An aspartate juts from one edge of a beta sheet in CyaY, a frataxin-family protein from Acidithiobacillus. Beyond it lies a partly greasy stretch leading to a tryptophan, and our 79-residue minibinder began with its own sheet laid across this surface. Every structure and outcome here is a model's prediction rather than a lab measurement.

The target: MNPQSFAVTVESTLDDLQNRIEADAPEVECDLVDSVLTLLLPDDGQIIINRQEAAQQIWLACSDGPARFSWQGDAWQDSRTGESLKQAVGRLLSLHLGHPVSLG

The starting binder: SLSEEEIIEAMLEEAKNFDMEEIYYAIGKVSKIEREGREPKYYLLIQFYDKNGIAIGQALIELPESVEDGIKEIRYRLN

Modelled complex:
């Protein structure tokens, strides 16, 4: 993926993710600045989702552990777990919020 | 409150989850999360870098208590 296409794809992904979280888990505070999406959970937990240009990946950091996602043409996927970015965030939100969260 | 040495120890413990031979240095950034009516929570965001300054890993950990005044960012060379 060329650098311009990567940047556009990441921006679109993070914006879409923010919109879905605001719709499906409105108790989560979202902040998207400079390609860093920060989720502040009601239990004061944090999930940070950001771009890593050198790796051509999106990285996720939370107290549950780190994750990395590569673009597979139609989704960002973690090669270690097989989860998509949306699946991973939905799972983490479900765990921390105590109710199911589907981000579509 | 946590000292610089204690933060470095936490960074080194997290480094074990990555390829220790590849890591050249790490940067730890402290943040405080405050909400009305709640005890503050403290976090350490750690980024690990190789000798060329390329980020090769990242971790976020919750700290058990506040850090000493003036500690916001710690750089530590692991080599």
């Amino acid at each position: 993926m060329n650098p311009q296409s990567f940047a556009v794809t990441v921006e679109s992904t993070l914006d879409d993710l923010q919109n879905r979280i605001e719709a499906d888990a409105p108790e989560v505070e979202c902040d998207l600045v400079d390609s860093v999406l920060t989720l502040l959970l009601p239990d004061d937990g944090q999930i940070i989702i950001n771009r890593q240009e050198a790796a051509q990946q999106i990285w996720l950091a939370c107290s549950d552990g780190p994750a990395r996602f590569s673009w597979q043409g139609d989704a960002w996927q973690d090669s270690r777990t097989g989860e998509s970015l949306k699946q991973a965030v939905g799972r983490l939100l479900s765990l921390h919020l105590g109710h199911p969260v589907s981000l579509g | 409150s946590l000292s610089e040495e204690e933060i470095i120890e936490a960074m080194l413990e997290e480094a074990k989850n990555f390829d220790m031979e590849e890591i050249y240095y790490a940067i730890g950034k402290v943040s405080k999360i405050e909400r009305e009516g709640r005890e503050p929570k403290y976090y350490l965001l750690i980024q690990f870098y190789d000798k060329n300054g390329i980020a090769i890993g990242q971790a976020l950990i919750e700290l058990p208590e506040s850090v000493e005044d003036g500690i916001k960012e710690i750089r530590y060379r692991l080599n």

The starting binder was the first template. A mutant replaced the template only when it ranked higher; otherwise its substitutions were dropped.

## Mutant 1: S31N, I33Y

The binder bearing S31N and I33Y was predicted to underperform the template. On its first strand, Ser31 had grazed the target's Gln46, while Ile33 rested against the target's Leu40, Asp44 and Gln46. The mutant could not be placed reliably. Tyrosine may have been too bulky, though either substitution could be responsible.

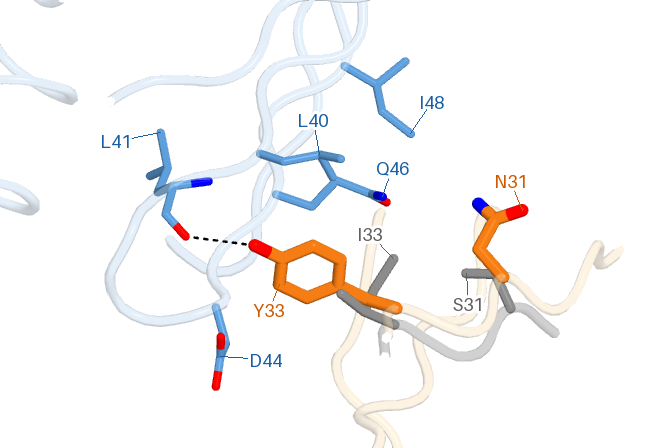
I33Y and S31N, with old side chains in gray, new ones in orange, and target residues including Leu40, Asp44 and Gln46 in blue. Here and below, any dashes link polar atoms that lie close in one sampled model; the text follows the consensus of the predictions, so the two can differ.

## Mutant 2: F18M, R35P, Q58I

Predicted affinity fell with F18M, R35P and Q58I. The binder's Arg35 had formed a salt bridge with target Asp44, its Gln58 had hydrogen-bonded to target Asn50, and its Phe18 had brushed target Pro66 and Arg68. No dependable pose emerged. Proline cannot form a salt bridge, which is one plausible cause.

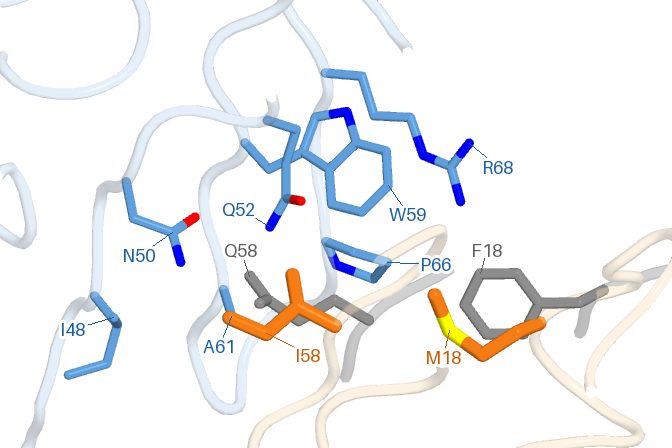
Q58I and F18M, with the target's Asn50, Trp59, Pro66 and Arg68.

## Mutant 3: G53D

Given G53D, the binder was expected to bind about as well as before. Neither glycine nor aspartate made lasting contact with the target, suggesting that this loop position had room for a charge.

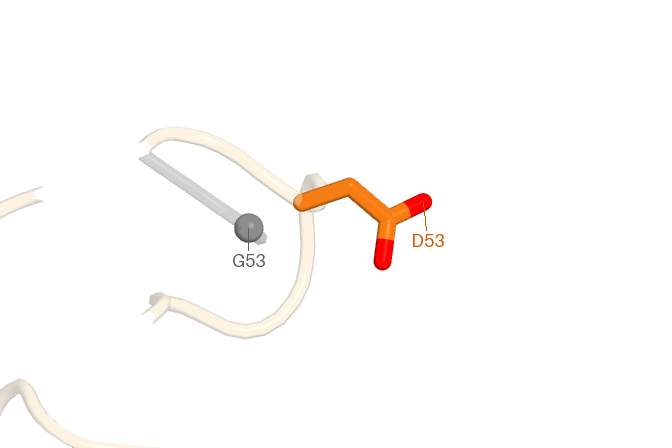
G53D, with no target residue close enough to draw.

## Mutant 4: F18Q, Y43R, G57W

With F18Q, Y43R and G57W in place, the modelled binder fell behind the template. Its Tyr43 had hydrogen-bonded to the backbone of target Asp44, while its Phe18 and Gly57 made only glancing contacts. The new pose was uncertain. Losing that bond could have hurt, as could squeezing tryptophan in beside the target's Trp59 and Arg68.

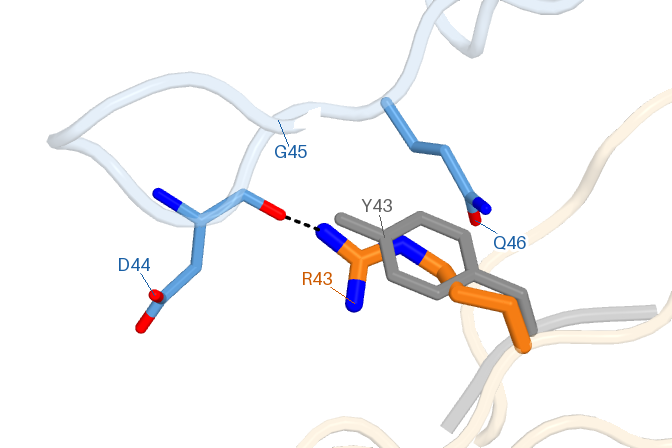
Y43R beside the target's Asp44, Gly45 and Gln46.

## Mutant 5: E36K, Y43T

The binder carrying E36K and Y43T was predicted to do worse than the template. It found no convincing pose. Since the binder's Glu36 had no steady partner on the target, suspicion fell on position 43, where threonine was probably too short to reproduce tyrosine's hydrogen bond.

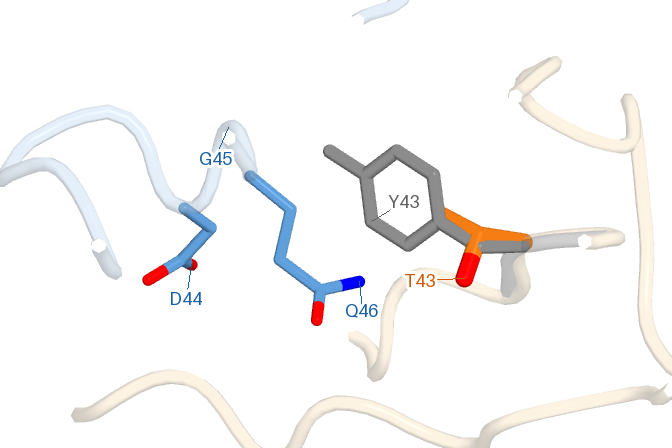
Y43T laid onto the template's pose, near the target's Asp44, Gly45 and Gln46.

## Mutant 6: Q58E

Computed affinity was essentially unaltered by Q58E. Like glutamine, glutamate hydrogen-bonded to the target's Asn50 and lay against its Trp59 and Ala61. The two side chains share a shape, and the added charge apparently mattered little.

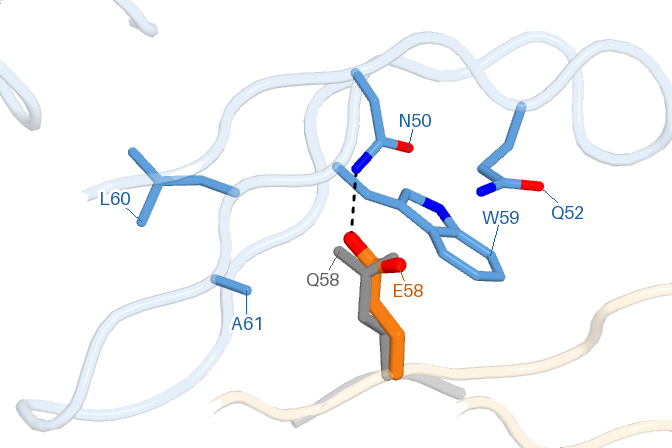
Q58E among the target's Asn50, Trp59 and Ala61.

## Mutant 7: I56V

Given I56V, the binder was expected to bind better, and it became the template. Both residues hydrogen-bonded to the target's Arg68 through the backbone. Valine keeps isoleucine's strand-friendly branching with one carbon fewer, but the unchanged contact did not explain the gain.

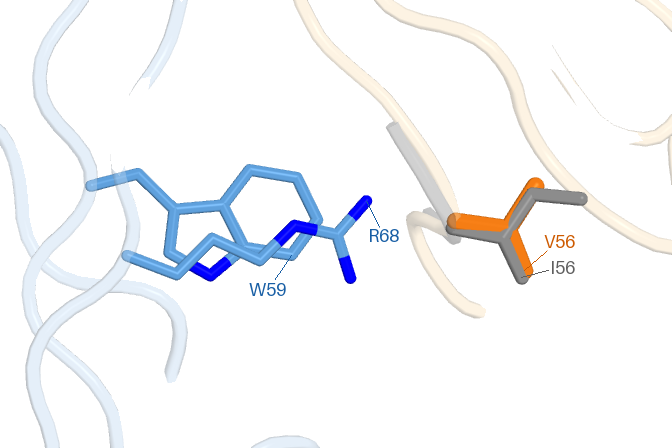
I56V near the target's Trp59 and Arg68.

## Mutant 8: R38E, L45M

With R38E and L45M in place, the modelled binder underperformed the template. Its Arg38 had formed a salt bridge with target Asp44 and a hydrogen bond to the backbone of target Pro42. Glutamate instead put a negative charge beside that aspartate. Repulsion seems likely, although L45M also shifted a contact from the target's Ile48 to its Ala61.

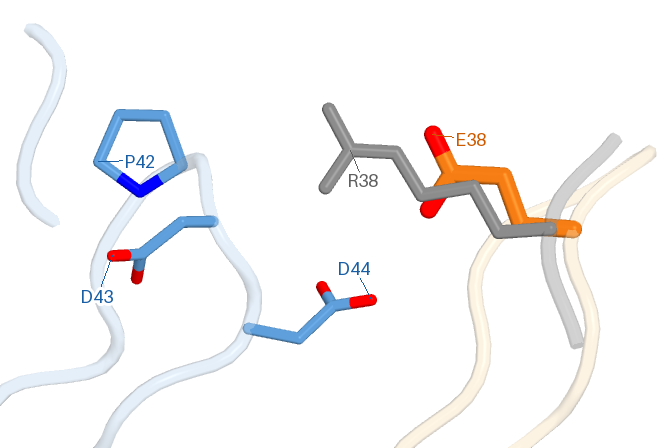
R38E beside the target's Pro42, Asp43 and Asp44.

## Mutant 9: S31Q, A55R

The binder bearing S31Q and A55R was predicted to trail the template. Its Gln31 turned a light touch on target Gln46 into a hydrogen bond. Its Arg55 kept alanine's contact with target Trp59 and added backbone-mediated hydrogen bonds with target Arg51 and Gln52, while its Arg35 stopped leaning on target Pro42. These contacts did not readily explain the decline, but new hydrogen bonds do not always repay the cost of displacing water.

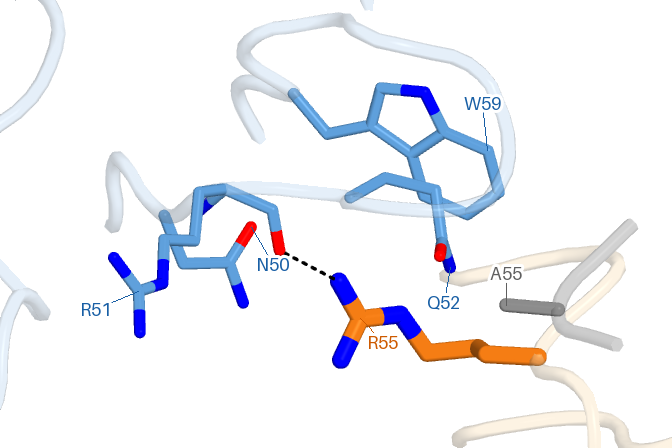
A55R with the target's Arg51, Gln52 and Trp59.

## Mutant 10: Q47N, Q58L

Predicted affinity improved with Q47N and Q58L, and both were carried forward. The binder's Leu58 gave up the hydrogen bond to target Asn50 but stayed against target Trp59 and Ala61, a nonpolar patch that plausibly suits leucine. Q47N removed faint contacts with the target's Asn50 and Gln52, and may also have contributed.

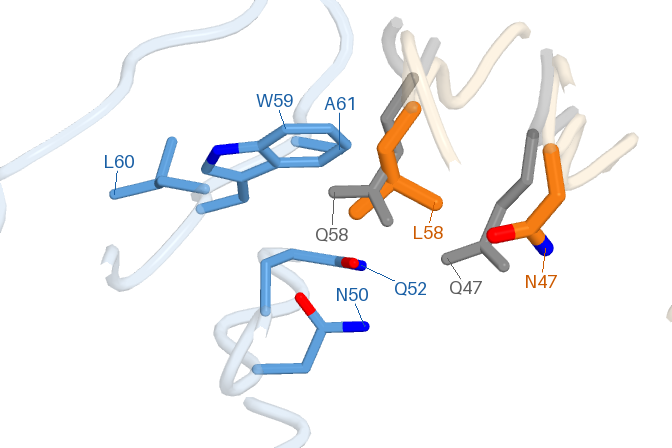
Q58L and Q47N, with the target's Asn50, Gln52, Trp59 and Ala61.

## Mutant 11: A59L, L60V

Given A59L and L60V, the binder was expected to bind far worse. Its Leu60 had nestled against the target's Gln46, Ala61 and Cys62, and its Ala59 had skimmed that same alanine. The mutant had no reliable placement. Valine may have fallen short of the surface, or the larger neighbor may have disturbed the strand.

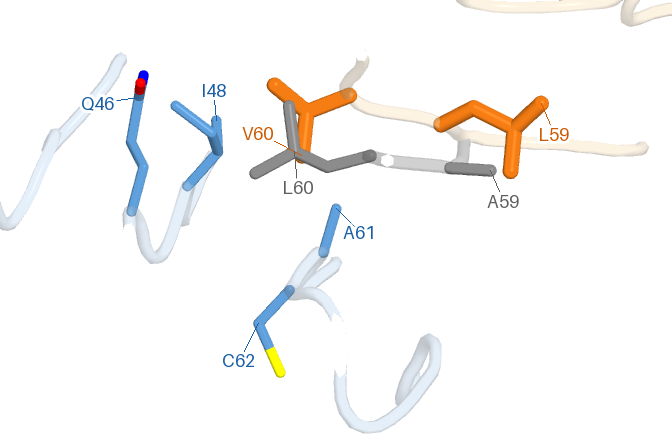
L60V and A59L, with the target's Gln46, Ile48, Ala61 and Cys62.

## Mutant 12: F18L, I33S

With F18L and I33S in place, the modelled binder fell far below the template. Its Phe18 had rested on target Pro66, and its Ile33 on target Leu40, Asp44 and Gln46. The pose became uncertain, perhaps because both substitutions removed nonpolar surface from the interface.

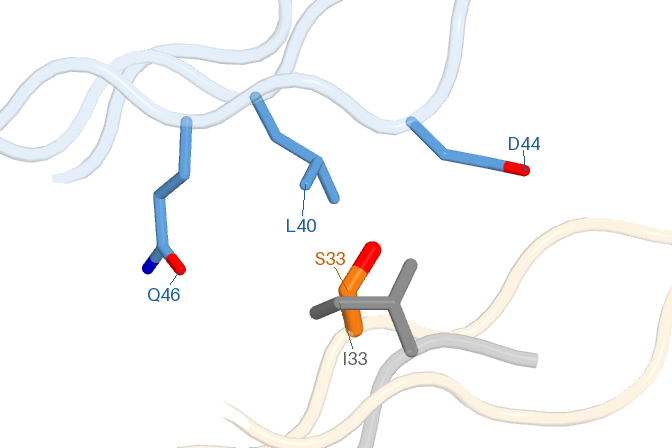
I33S near the target's Leu40, Asp44 and Gln46.

## Mutant 13: R35A, Y43G, I54M

The binder carrying R35A, Y43G and I54M was predicted to do far worse than the template. No trustworthy pose remained. The binder's Ile54 had only grazed target Ala54, so the likelier cause was stripping away its Arg35 and Tyr43 side chains, which had both held target Asp44.

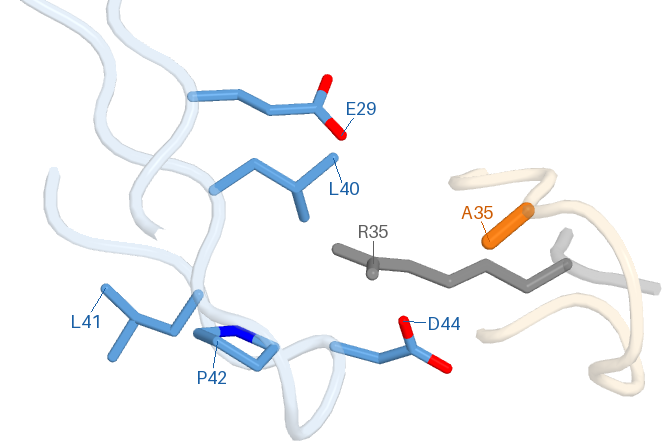
R35A laid onto the template's pose, near the target's Leu41, Pro42 and Asp44.

## Mutant 14: Y43R, G57Y, L58V

Computed affinity dropped sharply with Y43R, G57Y and L58V. The binder lost the tyrosine that had bonded to target Asp44, gained a ring where glycine had sat near target Trp59, and shortened the leucine lying on that tryptophan. Any of these could have hurt, and the pose was too uncertain to say more.

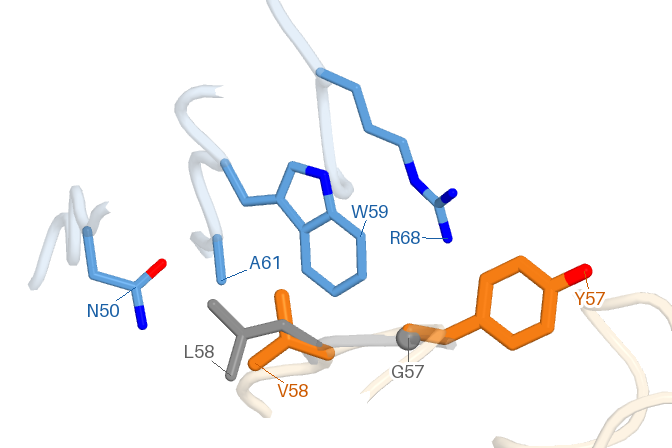
L58V and G57Y laid onto the template's pose, near the target's Trp59, Ala61 and Arg68.

## Mutant 15: I33W, R35N, L45F

Given I33W, R35N and L45F, the binder was expected to bind much more weakly. It could not be positioned with confidence. Large rings may have crowded the spots where aliphatic side chains had met the target's Leu40 and Ile48, and neutral asparagine could not replace the salt bridge to target Asp44.

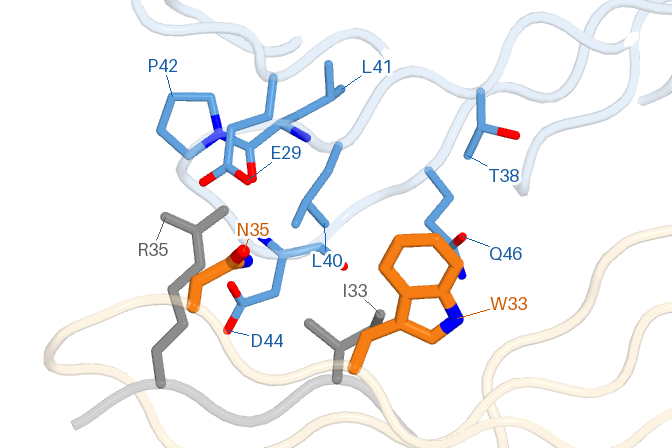
I33W and R35N laid onto the template's pose, near the target's Leu40, Pro42, Asp44 and Gln46.

## Mutant 16: E9Q, I61A

With E9Q and I61A in place, the modelled binder far outperformed the template and replaced it. Neither position touched the target steadily, before or after. Elsewhere, the binder's Asn17, Phe18 and Tyr43 gained contacts with the target's Pro66, Arg68 and Gln46, respectively. The effect was presumably indirect, perhaps a resettling of the binder's fold.

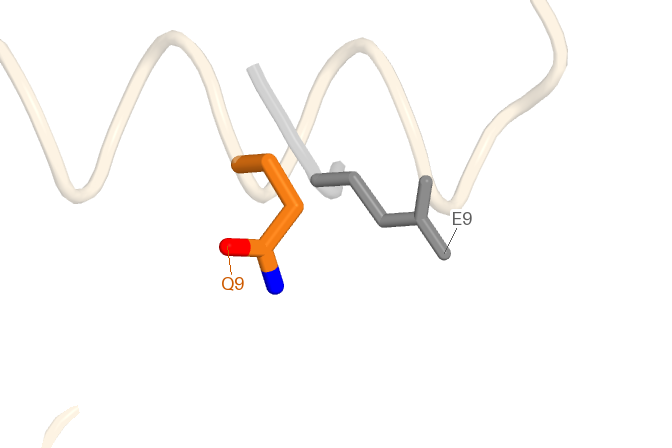
E9Q, with no target residue near enough to show.

## Mutant 17: N17Y, K29D, I33L

The binder bearing N17Y, K29D and I33L was predicted to beat the template, and all three were kept. Its Tyr17 covered target Gly65 as well as Pro66, a flat surface that can suit an aromatic ring. Its Leu33 stayed on target Asp44 while trading target Gln46 for Leu40, and position 29 still made no steady contact. The binder's Glu62 also reached target Ser63, though its Arg35 and Lys41 lost hydrogen bonds to the target's backbone. No single substitution could take the credit.

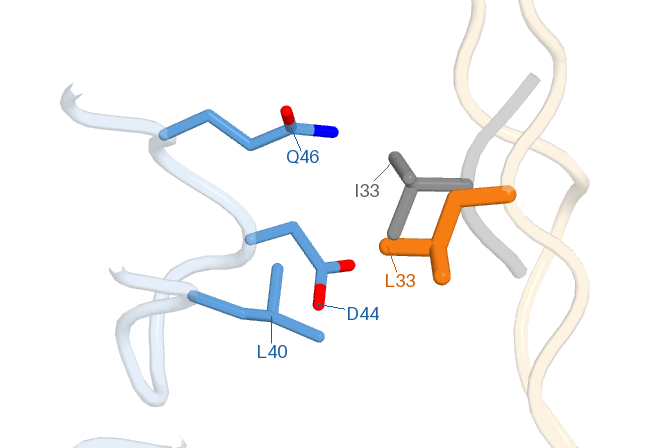
I33L beside the target's Leu40, Asp44 and Gln46.

## Mutant 18: Y43W, A59T

Predicted affinity declined with Y43W and A59T. The binder's Trp43 lay against target Gly45 and Gln46 but lacked tyrosine's hydrogen bond to the backbone of target Asp44. Its Thr59 made only faint contacts, as alanine had. The missing hydroxyl seems the likelier cause, though the binder's Glu62 also slipped off target Ser63.

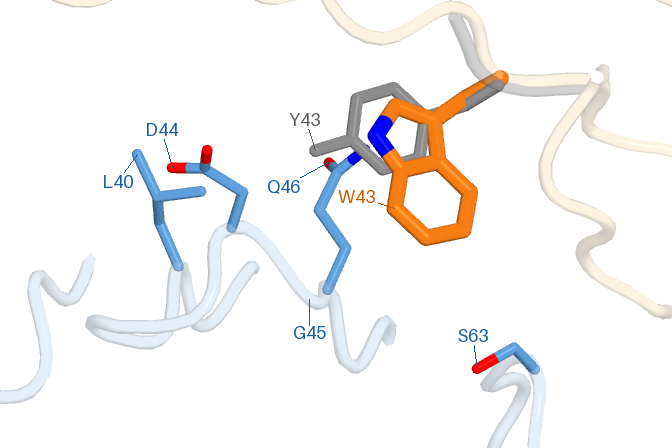
Y43W with the target's Asp44, Gly45, Gln46 and Ser63.

## Mutant 19: R35L

Given R35L alone, the binder was expected to bind far worse. Arginine's salt bridge to target Asp44 gave way to glancing contacts with that residue and target Leu40. The binder's Lys41 regained contacts nearby, while its Glu62 lost one with target Ser63. The charge pair appeared hard to replace, consistent with the losses in every other mutant lacking Arg35.

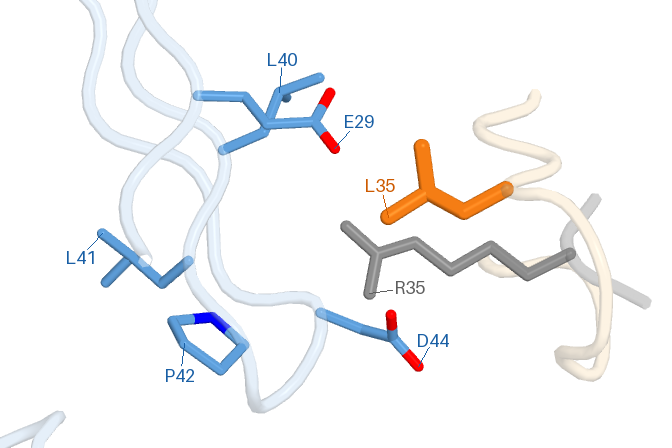
R35L near the target's Leu40, Pro42 and Asp44.

## The best design

Mutant 17 was the best overall, predicted to bind far better than the starting binder. It carried E9Q, N17Y, K29D, I33L, Q47N, I56V, Q58L and I61A.

Its sequence: SLSEEEIIQAMLEEAKYFDMEEIYYAIGDVSKLEREGREPKYYLLINFYDKNGIAVGLALAELPESVEDGIKEIRYRLN

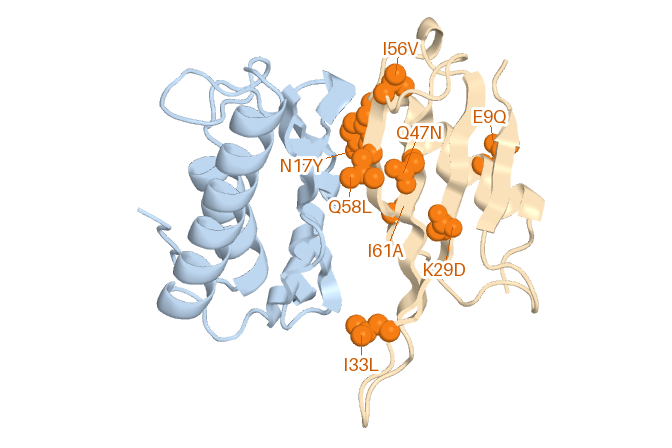
The final complex, with the target in pale blue, the binder in pale orange and the substituted side chains as orange spheres.

The predictions favored a binder that surrounded the target's Asp44, with arginines at 35 and 38 to pair with its charge and tyrosine at 43 to bond to its backbone. Of these, only Arg35 was tested alone. Across the target's sheet, from Leu40 and Ile48 to Trp59 and Ala61, they favored medium-sized aliphatic side chains: leucines at binder positions 33, 45, 58 and 60. Valine suited position 56, and the best design set aromatic rings at 17 and 18 against target Pro66.

The things to avoid, judging mostly from combined substitutions, were losing positive charge at binder positions 35 or 38, replacing the tyrosine at 43, putting large rings at 33, 45 or 57, and shrinking the side chains at 33, 58 or 60.